# Reading a nanobody interface on a DUF7716 protein

The starting design is a nanobody that sits against a DUF7716 domain-containing protein from Gammaproteobacteria, using its framework as well as its binding loops (CDRs). All structures here, and all verdicts on whether binding rises, falls or holds, are computed rather than measured.

Target: MKLINVITDRSSLDESYTIYATTPWTKNSECVVEYEPDDGALPDAAKINGMKYFIEVFLLNEFVEGWLANSNVKPSDEEICQRVIYYAQNDA

Starting nanobody: QLQLVESGGGLVQAGGSLRLSCTASGSTRSMGWFRQGPGKEREFVAYILVSNGRTYYADSVKGRFTISRDNAKNTLYLQMNSLKSEDTAVYYCAARPSPDTYGHVWGKGTRVTVSS

Folding the sequences together gives this model.
Amino acid sequence: MKLINVITDRSSLDESYTIYATTPWTKNSECVVEYEPDDGALPDAAKINGMKYFIEVFLLNEFVEGWLANSNVKPSDEEICQRVIYYAQNDA
Amino acid sequence: QLQLVESGGGLVQAGGSLRLSCTASGSTRSMGWFRQGPGKEREFVAYILVSNGRTYYADSVKGRFTISRDNAKNTLYLQMNSLKSEDTAVYYCAARPSPDTYGHVWGKGTRVTVSS
Repeated sequence: MKLINVITDRSSLDESYTIYATTPWTKNSECVVEYEPDDGALPDAAKINGMKYFIEVFLLNEFVEGWLANSNVKPSDEEICQRVIYYAQNDA
Repeated sequence: QLQLVESGGGLVQAGGSLRLSCTASGSTRSMGWFRQGPGKEREFVAYILVSNGRTYYADSVKGRFTISRDNAKNTLYLQMNSLKSEDTAVYYCAARPSPDTYGHVWGKGTRVTVSS
């Protein structure tokens, strides 16, 4: 799955799951959405594909909801994706 | 090695209250509470970002549960009010110590049982 598509379709994701993505993170990064293992390690699908922790789904949803509520202009899917990547790199 | 120790679980009647505590042995960037009922996957309950104090709640607990943190004591709290039988679970404290970690450090959990 591409990161931009997962972020765009975020409402369909299980909020208790986590997004893992290939670095450096871009809109075209490959990603998986997986249950975080009890030991805090990478899930097997992320390990096999060389992916790193990106963001929890619940945090993604709450961050984007808050950002959109304060925006006067509806951002594009690409703008949302870029803002989420920035948040994951610097704030989350 | 960051370690988390939960306390405060127990048996309580529906409509009652409990306060959970979690003490961290070191610095954290974010902390939260998750819970796991029998035969279910662990689910998100509440979360706090240490840097800016923003809090997040699962829809099922909004208005009933409050997450807070005492920075001086490195202690996370969950105040649980108006408890329901569906809140019965093992509650886990979780923390991310730095951005370089691949996931959370998890506590051993504390059991909460809500009886009718």

Numbering is sequential along each chain, not by an antibody scheme. The binder's Phe34, Phe44 and Tyr47 gather around Phe58 on a target helix. Binder Arg42 and Lys62 form salt bridges with target Asp38 and Glu62, respectively, while binder His104 and Trp106 hydrogen-bond to target Glu36. Each variant is built from the current lead, initially this design, and compared with it.

## Arginine 96 to tryptophan

Changing arginine 96 to tryptophan in CDR3 is predicted to diminish binding greatly. The arginine rests against target Tyr53, whereas the tryptophan cannot be placed reliably. A rigid double ring may be a poor substitute for a flexible, charged chain. Arg96 stays.

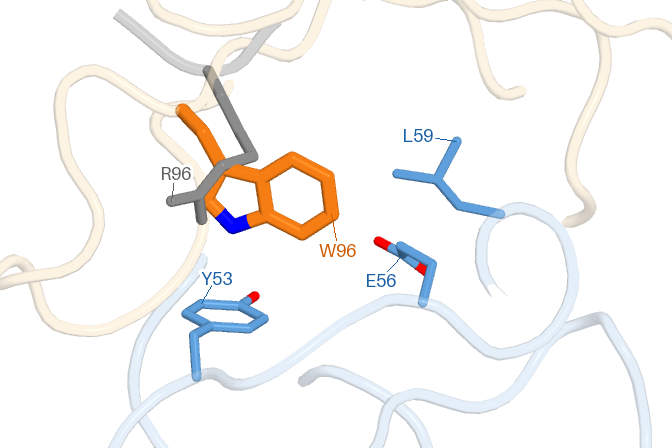
Arginine 96 (old side chain, gray) to tryptophan (new, orange), with target Tyr53, Glu56 and Leu59 (blue). Throughout, dashed lines are the polar contacts of just the one model drawn; only those that persist from model to model count as bonds in the text.

## Arginine 29 to tyrosine

The CDR1 replacement of arginine 29 to tyrosine is inferior by the score. Arginine touches the target's last residue, Ala92, and hydrogen-bonds to its backbone. The tyrosine's position is uncertain, so losing that bond is only a possible explanation. The current lead stands.

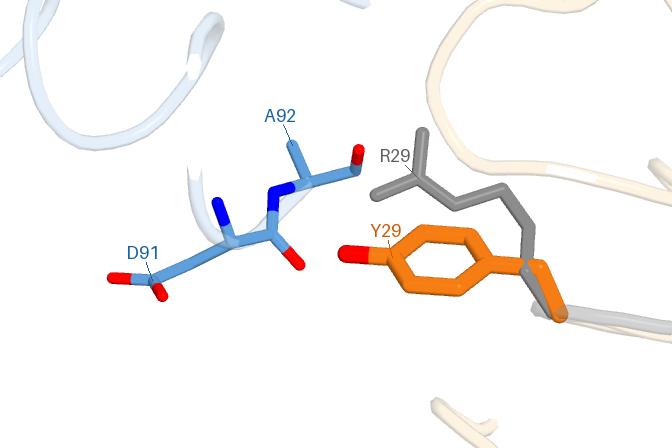
Arginine 29 to tyrosine, overlaid on the earlier pose, with target Asp91 and Ala92.

## Proline 99 to arginine

Changing proline 99 to arginine in CDR3 is predicted to boost binding greatly. Proline has no lasting contact with the target, but arginine lies against target Trp25 and Tyr53 and hydrogen-bonds to the backbones of Phe54 and Ala88. Its long reach and several hydrogen-bond donors probably suit those backbone carbonyls.

Among other shifts, binder Arg96 gains a salt bridge with target Glu56, and binder Tyr47 meets target Leu59. This variant becomes the current lead.

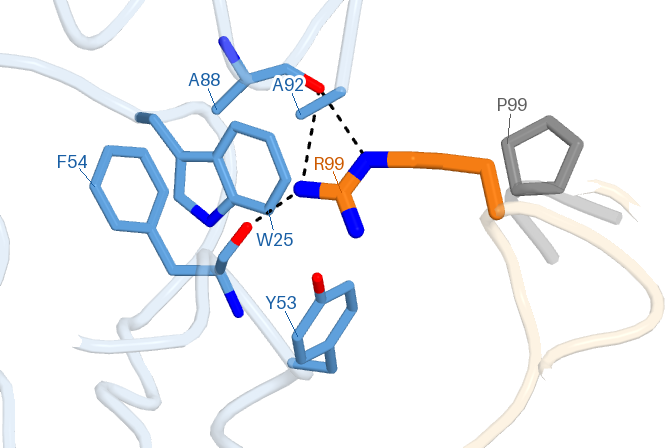
Proline 99 to arginine, with target Trp25, Tyr53, Phe54, Ala88 and Ala92.

## Arginine 96 to valine

Arginine 96 to valine is predicted to destabilize the complex severely. The arginine now both touches target Tyr53 and pairs with Glu56. Valine has no dependable modelled position, and is presumably unable to do both jobs, being short and uncharged. Arginine is retained.

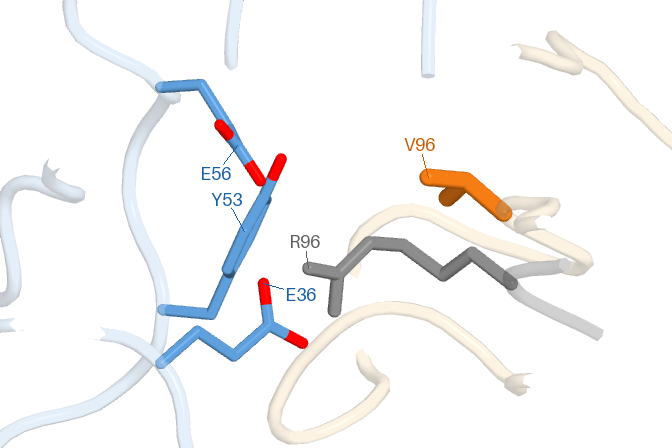
Arginine 96 to valine, with target Glu36, Tyr53 and Glu56.

## Histidine 104 to asparagine

Near the end of CDR3, histidine 104 to asparagine is far inferior by the score. Asparagine preserves the hydrogen bonds and packing with target Glu36 but loses histidine's contact with Glu56. Binder Arg99 also lets go of target Trp25, Tyr53 and Phe54, suggesting that the ring helps position the whole loop. A new salt bridge from binder Arg96 to target Glu36 does not compensate, and His104 stays.

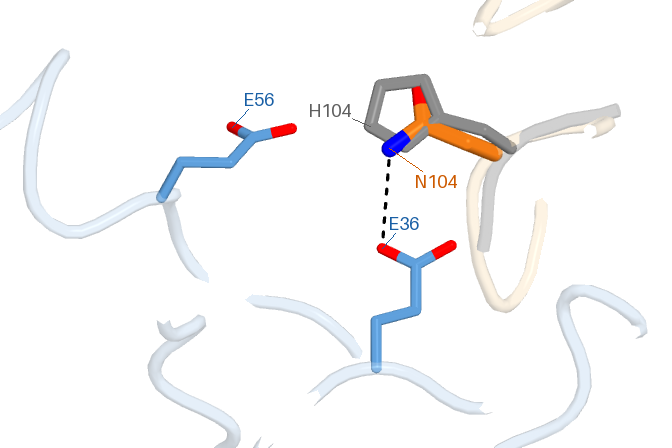
Histidine 104 to asparagine, with target Glu36 and Glu56.

## Tyrosine 47 to histidine

At the start of CDR2, tyrosine 47 to histidine is predicted to be harmful. Tyrosine covers target Phe58 and Leu59, while histidine reaches only Phe58. Binder Trp106 also loses its packing against target Glu36. The smaller, more polar ring probably suits this hydrophobic patch less well, and it is not kept.

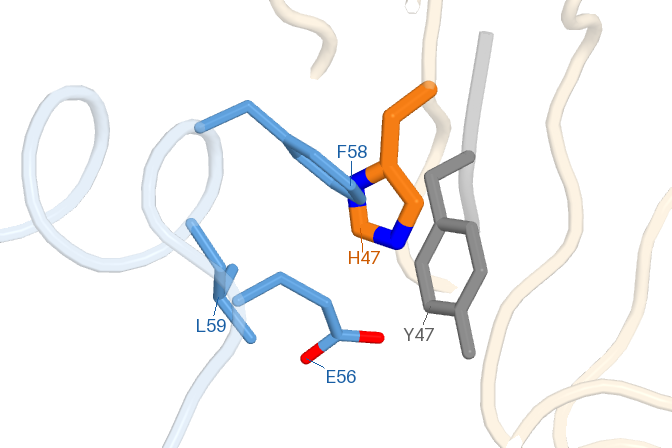
Tyrosine 47 to histidine, with target Glu56, Phe58 and Leu59.

## Tyrosine 102 to aspartate

In CDR3, tyrosine 102 to aspartate is predicted to be helpful. Both residues lie against Ala41 and Leu42 in a target loop, so the contacts do not explain the gain, although the large ring appears dispensable. Asp102 joins Arg99 in the current lead.

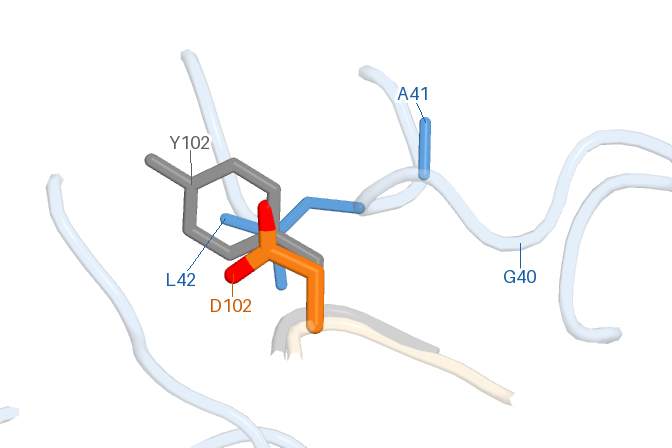
Tyrosine 102 to aspartate, with target Gly40, Ala41 and Leu42.

## Leucine 49 to methionine

Changing leucine 49 to methionine in CDR2 is predicted to stabilize the complex. Leucine only grazes target Tyr87 and Asp91, whereas the longer, unbranched methionine settles against Asp91.

Binder Arg29 also trades its bond to target Ala92 for a hydrogen bond to Tyr53 and a salt bridge with Asp91, while binder His104 loses a hydrogen bond to target Glu56. The benefit may therefore be partly indirect. Met49 is carried forward.

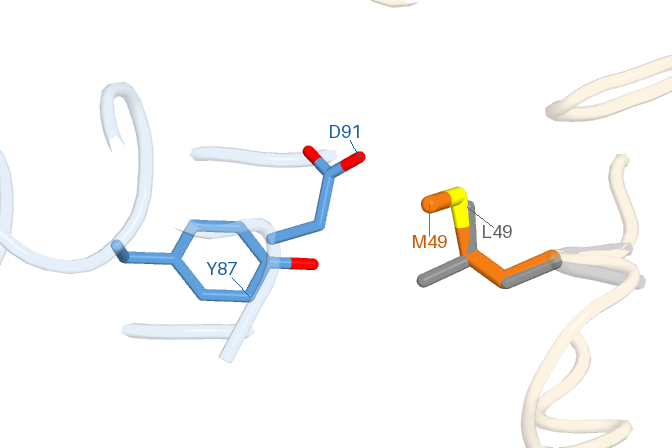
Leucine 49 to methionine, with target Tyr87 and Asp91.

## Tyrosine 56 to methionine

On the strand leaving CDR2, tyrosine 56 to methionine is predicted to be harmless, with no clear benefit. Methionine keeps the contacts with target Leu59 and Glu62 and adds Phe58, but gives up the hydrogen bond to Tyr87. Nearby, binder Arg54 gains a salt bridge with target Glu62 as binder Tyr47 loses target Leu59. Gains and losses plausibly cancel, and the current lead keeps Tyr56.

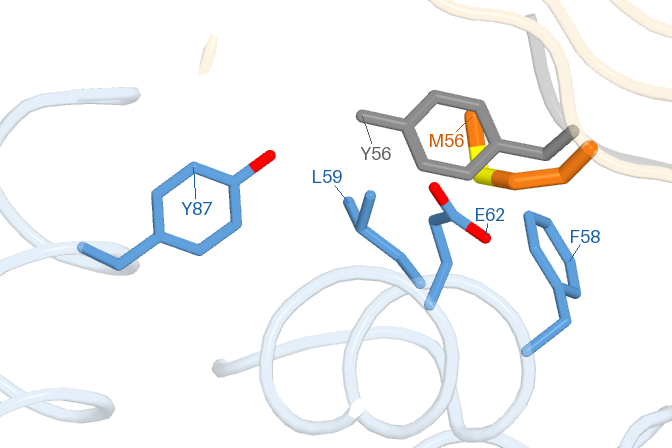
Tyrosine 56 to methionine, with target Phe58, Leu59, Glu62 and Tyr87.

## Arginine 99 to lysine

Arginine 99 to lysine is predicted to diminish binding sharply. In the current lead, arginine touches target Ala88 and hydrogen-bonds to its backbone. Lysine finds no stable partner, and the salt bridge between binder Arg96 and target Glu56 disappears too. Positive charge alone seems insufficient, so arginine remains.

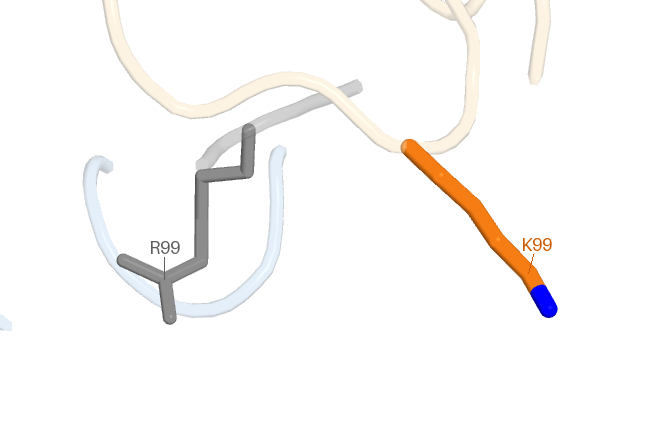
Arginine 99 to lysine, with the old binder overlaid on the new pose and no target residue near enough to draw.

## Arginine 96 to tyrosine

By the score, arginine 96 to tyrosine is greatly inferior. Tyrosine still meets target Tyr53 but cannot form the salt bridge with Glu56, and binder Arg29 returns from target Tyr53 and Asp91 to Ala92. Together with the tryptophan and valine results, this suggests that position 96 needs charge as well as packing. The variant is set aside.

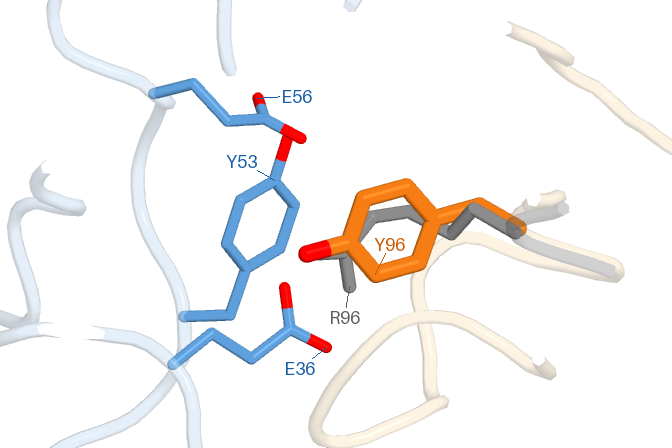
Arginine 96 to tyrosine, with target Glu36, Tyr53 and Glu56.

## Arginine 99 to phenylalanine

The replacement of arginine 99 to phenylalanine is predicted to be very harmful. The ring has no donor for the backbone of target Ala88 and makes no persistent contact of its own. Hydrophobic bulk apparently cannot stand in for arginine's polar tip. The current lead is unchanged.

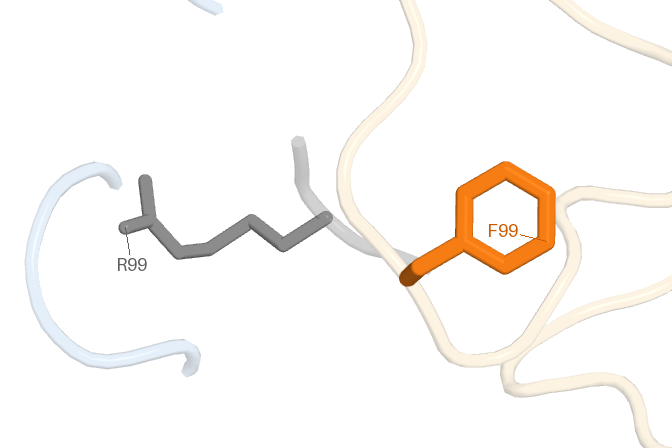
Arginine 99 to phenylalanine, with the old binder superimposed on the new pose and no target residue within drawing range.

## Glycine 103 to lysine

Changing glycine 103 to lysine in CDR3 is predicted to destabilize the complex markedly. Glycine makes a backbone-to-backbone hydrogen bond with target Gly40, whereas lysine merely leans on that residue. Binder Arg99 also loses its bond to target Ala88. A side chain here may disturb the close approach of the two backbones, and Gly103 is kept.

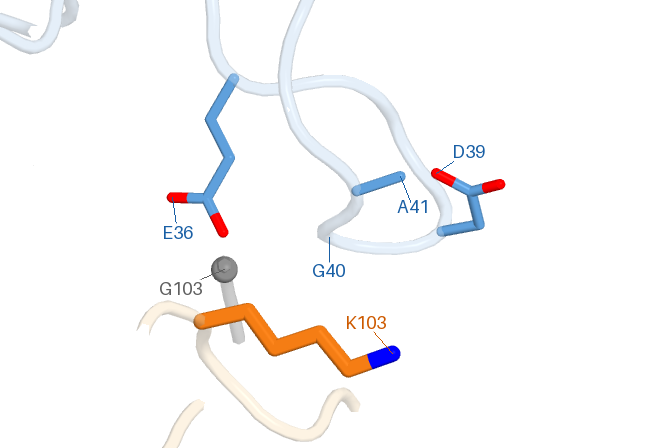
Glycine 103 to lysine, with target Glu36, Asp39, Gly40 and Ala41.

## Arginine 99 to isoleucine

Arginine 99 to isoleucine gives a variant that is far inferior by the score. The hold on target Ala88 vanishes, and binder Arg29 loses its bonds to target Tyr53 and Asp91. Isoleucine probably lacks both the reach and the donors needed, and it is not adopted.

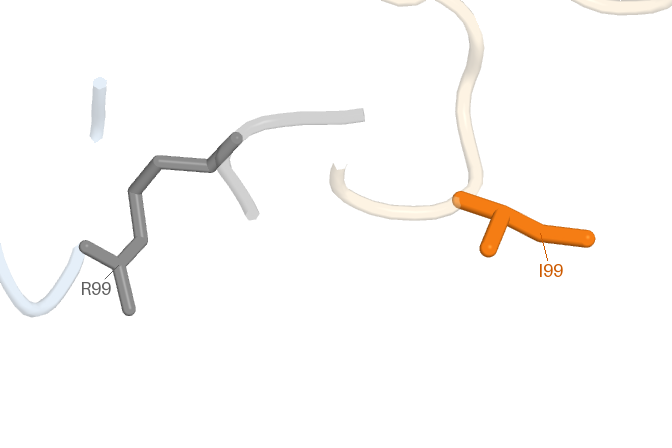
Arginine 99 to isoleucine, with the old binder placed on the new pose and no target residue close enough to show.

## Glycine 103 to histidine

Glycine 103 to histidine is predicted to diminish binding substantially. Histidine touches target Gly40 and hydrogen-bonds to its backbone, but glycine's bond between the two backbones is gone. Binder Asp102 gains a salt bridge with target Lys52, while binder Arg29 loses its bond to target Tyr53. As with lysine, the added side chain seems to alter the loop's fit. Glycine stays.

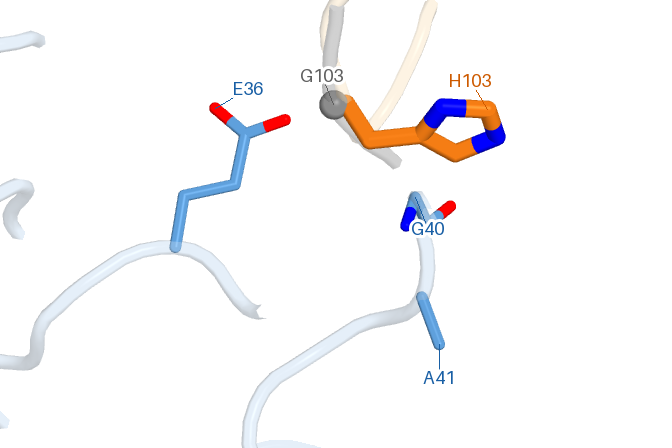
Glycine 103 to histidine, with target Glu36, Gly40 and Ala41.

## Arginine 99 to alanine

Changing arginine 99 to alanine is predicted to be highly harmful. Alanine maintains no contact with Ala88 or any other target residue, and binder Arg29 and Tyr47 lose contacts too. Since even a small residue fares poorly, the likely problem is the absence of arginine's interactions more than crowding. Arg99 is retained.

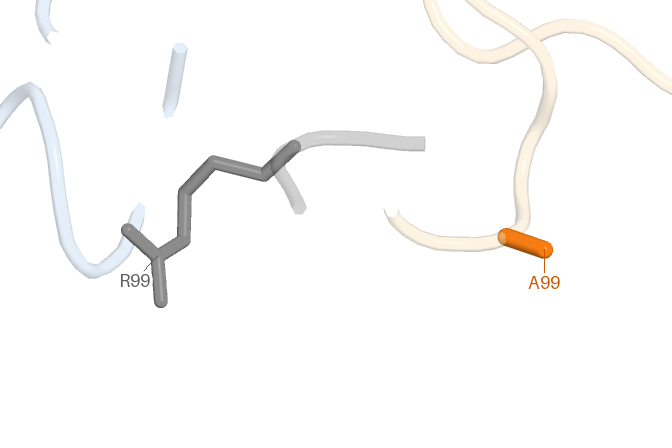
Arginine 99 to alanine, with the old binder overlaid on the new pose and no target residue near enough to appear.

## What this target wants from a binder

The best design combines proline 99 to arginine, tyrosine 102 to aspartate and leucine 49 to methionine. It is far superior to the start by the score, and its interface is predicted with confidence.

Final nanobody: QLQLVESGGGLVQAGGSLRLSCTASGSTRSMGWFRQGPGKEREFVAYIMVSNGRTYYADSVKGRFTISRDNAKNTLYLQMNSLKSEDTAVYYCAARPSRDTDGHVWGKGTRVTVSS

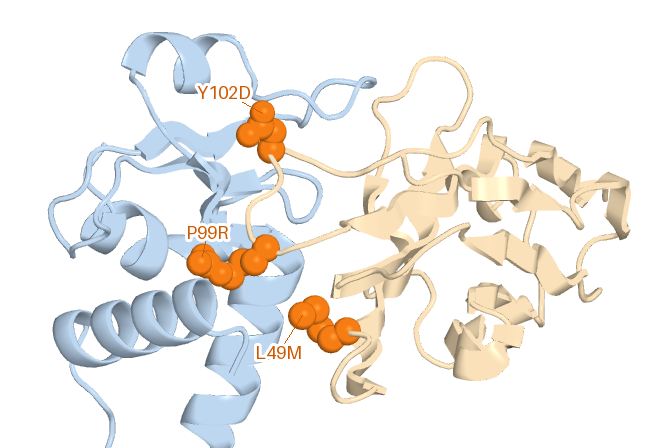
The final complex, with the target pale blue, the binder pale orange and the side chains that differ from the start as orange spheres.

The predictions favor a CDR3 with arginine at 99 to reach the backbone of target Ala88, and arginine at 96 to meet target Tyr53 and Glu56. They also favor glycine at 103 for backbone pairing with target Gly40, and histidine at 104 against target Glu36 and Glu56. Aspartate is preferred to tyrosine at 102, for reasons that remain unclear.

Outside that loop, they favor tyrosine at 47 over target Phe58 and Leu59, with flexible methionine at 49 and positively charged arginine at 29 beside target Asp91. Binder position 56 accepts either tyrosine or methionine. The framework contacts of binder Phe34, Arg42 and Phe44 persist, but their importance is untested.

The predictions argue against trading the interface arginines for uncharged residues (or even for lysine at 99), adding a side chain at 103, and shrinking the residues at 47 and 104.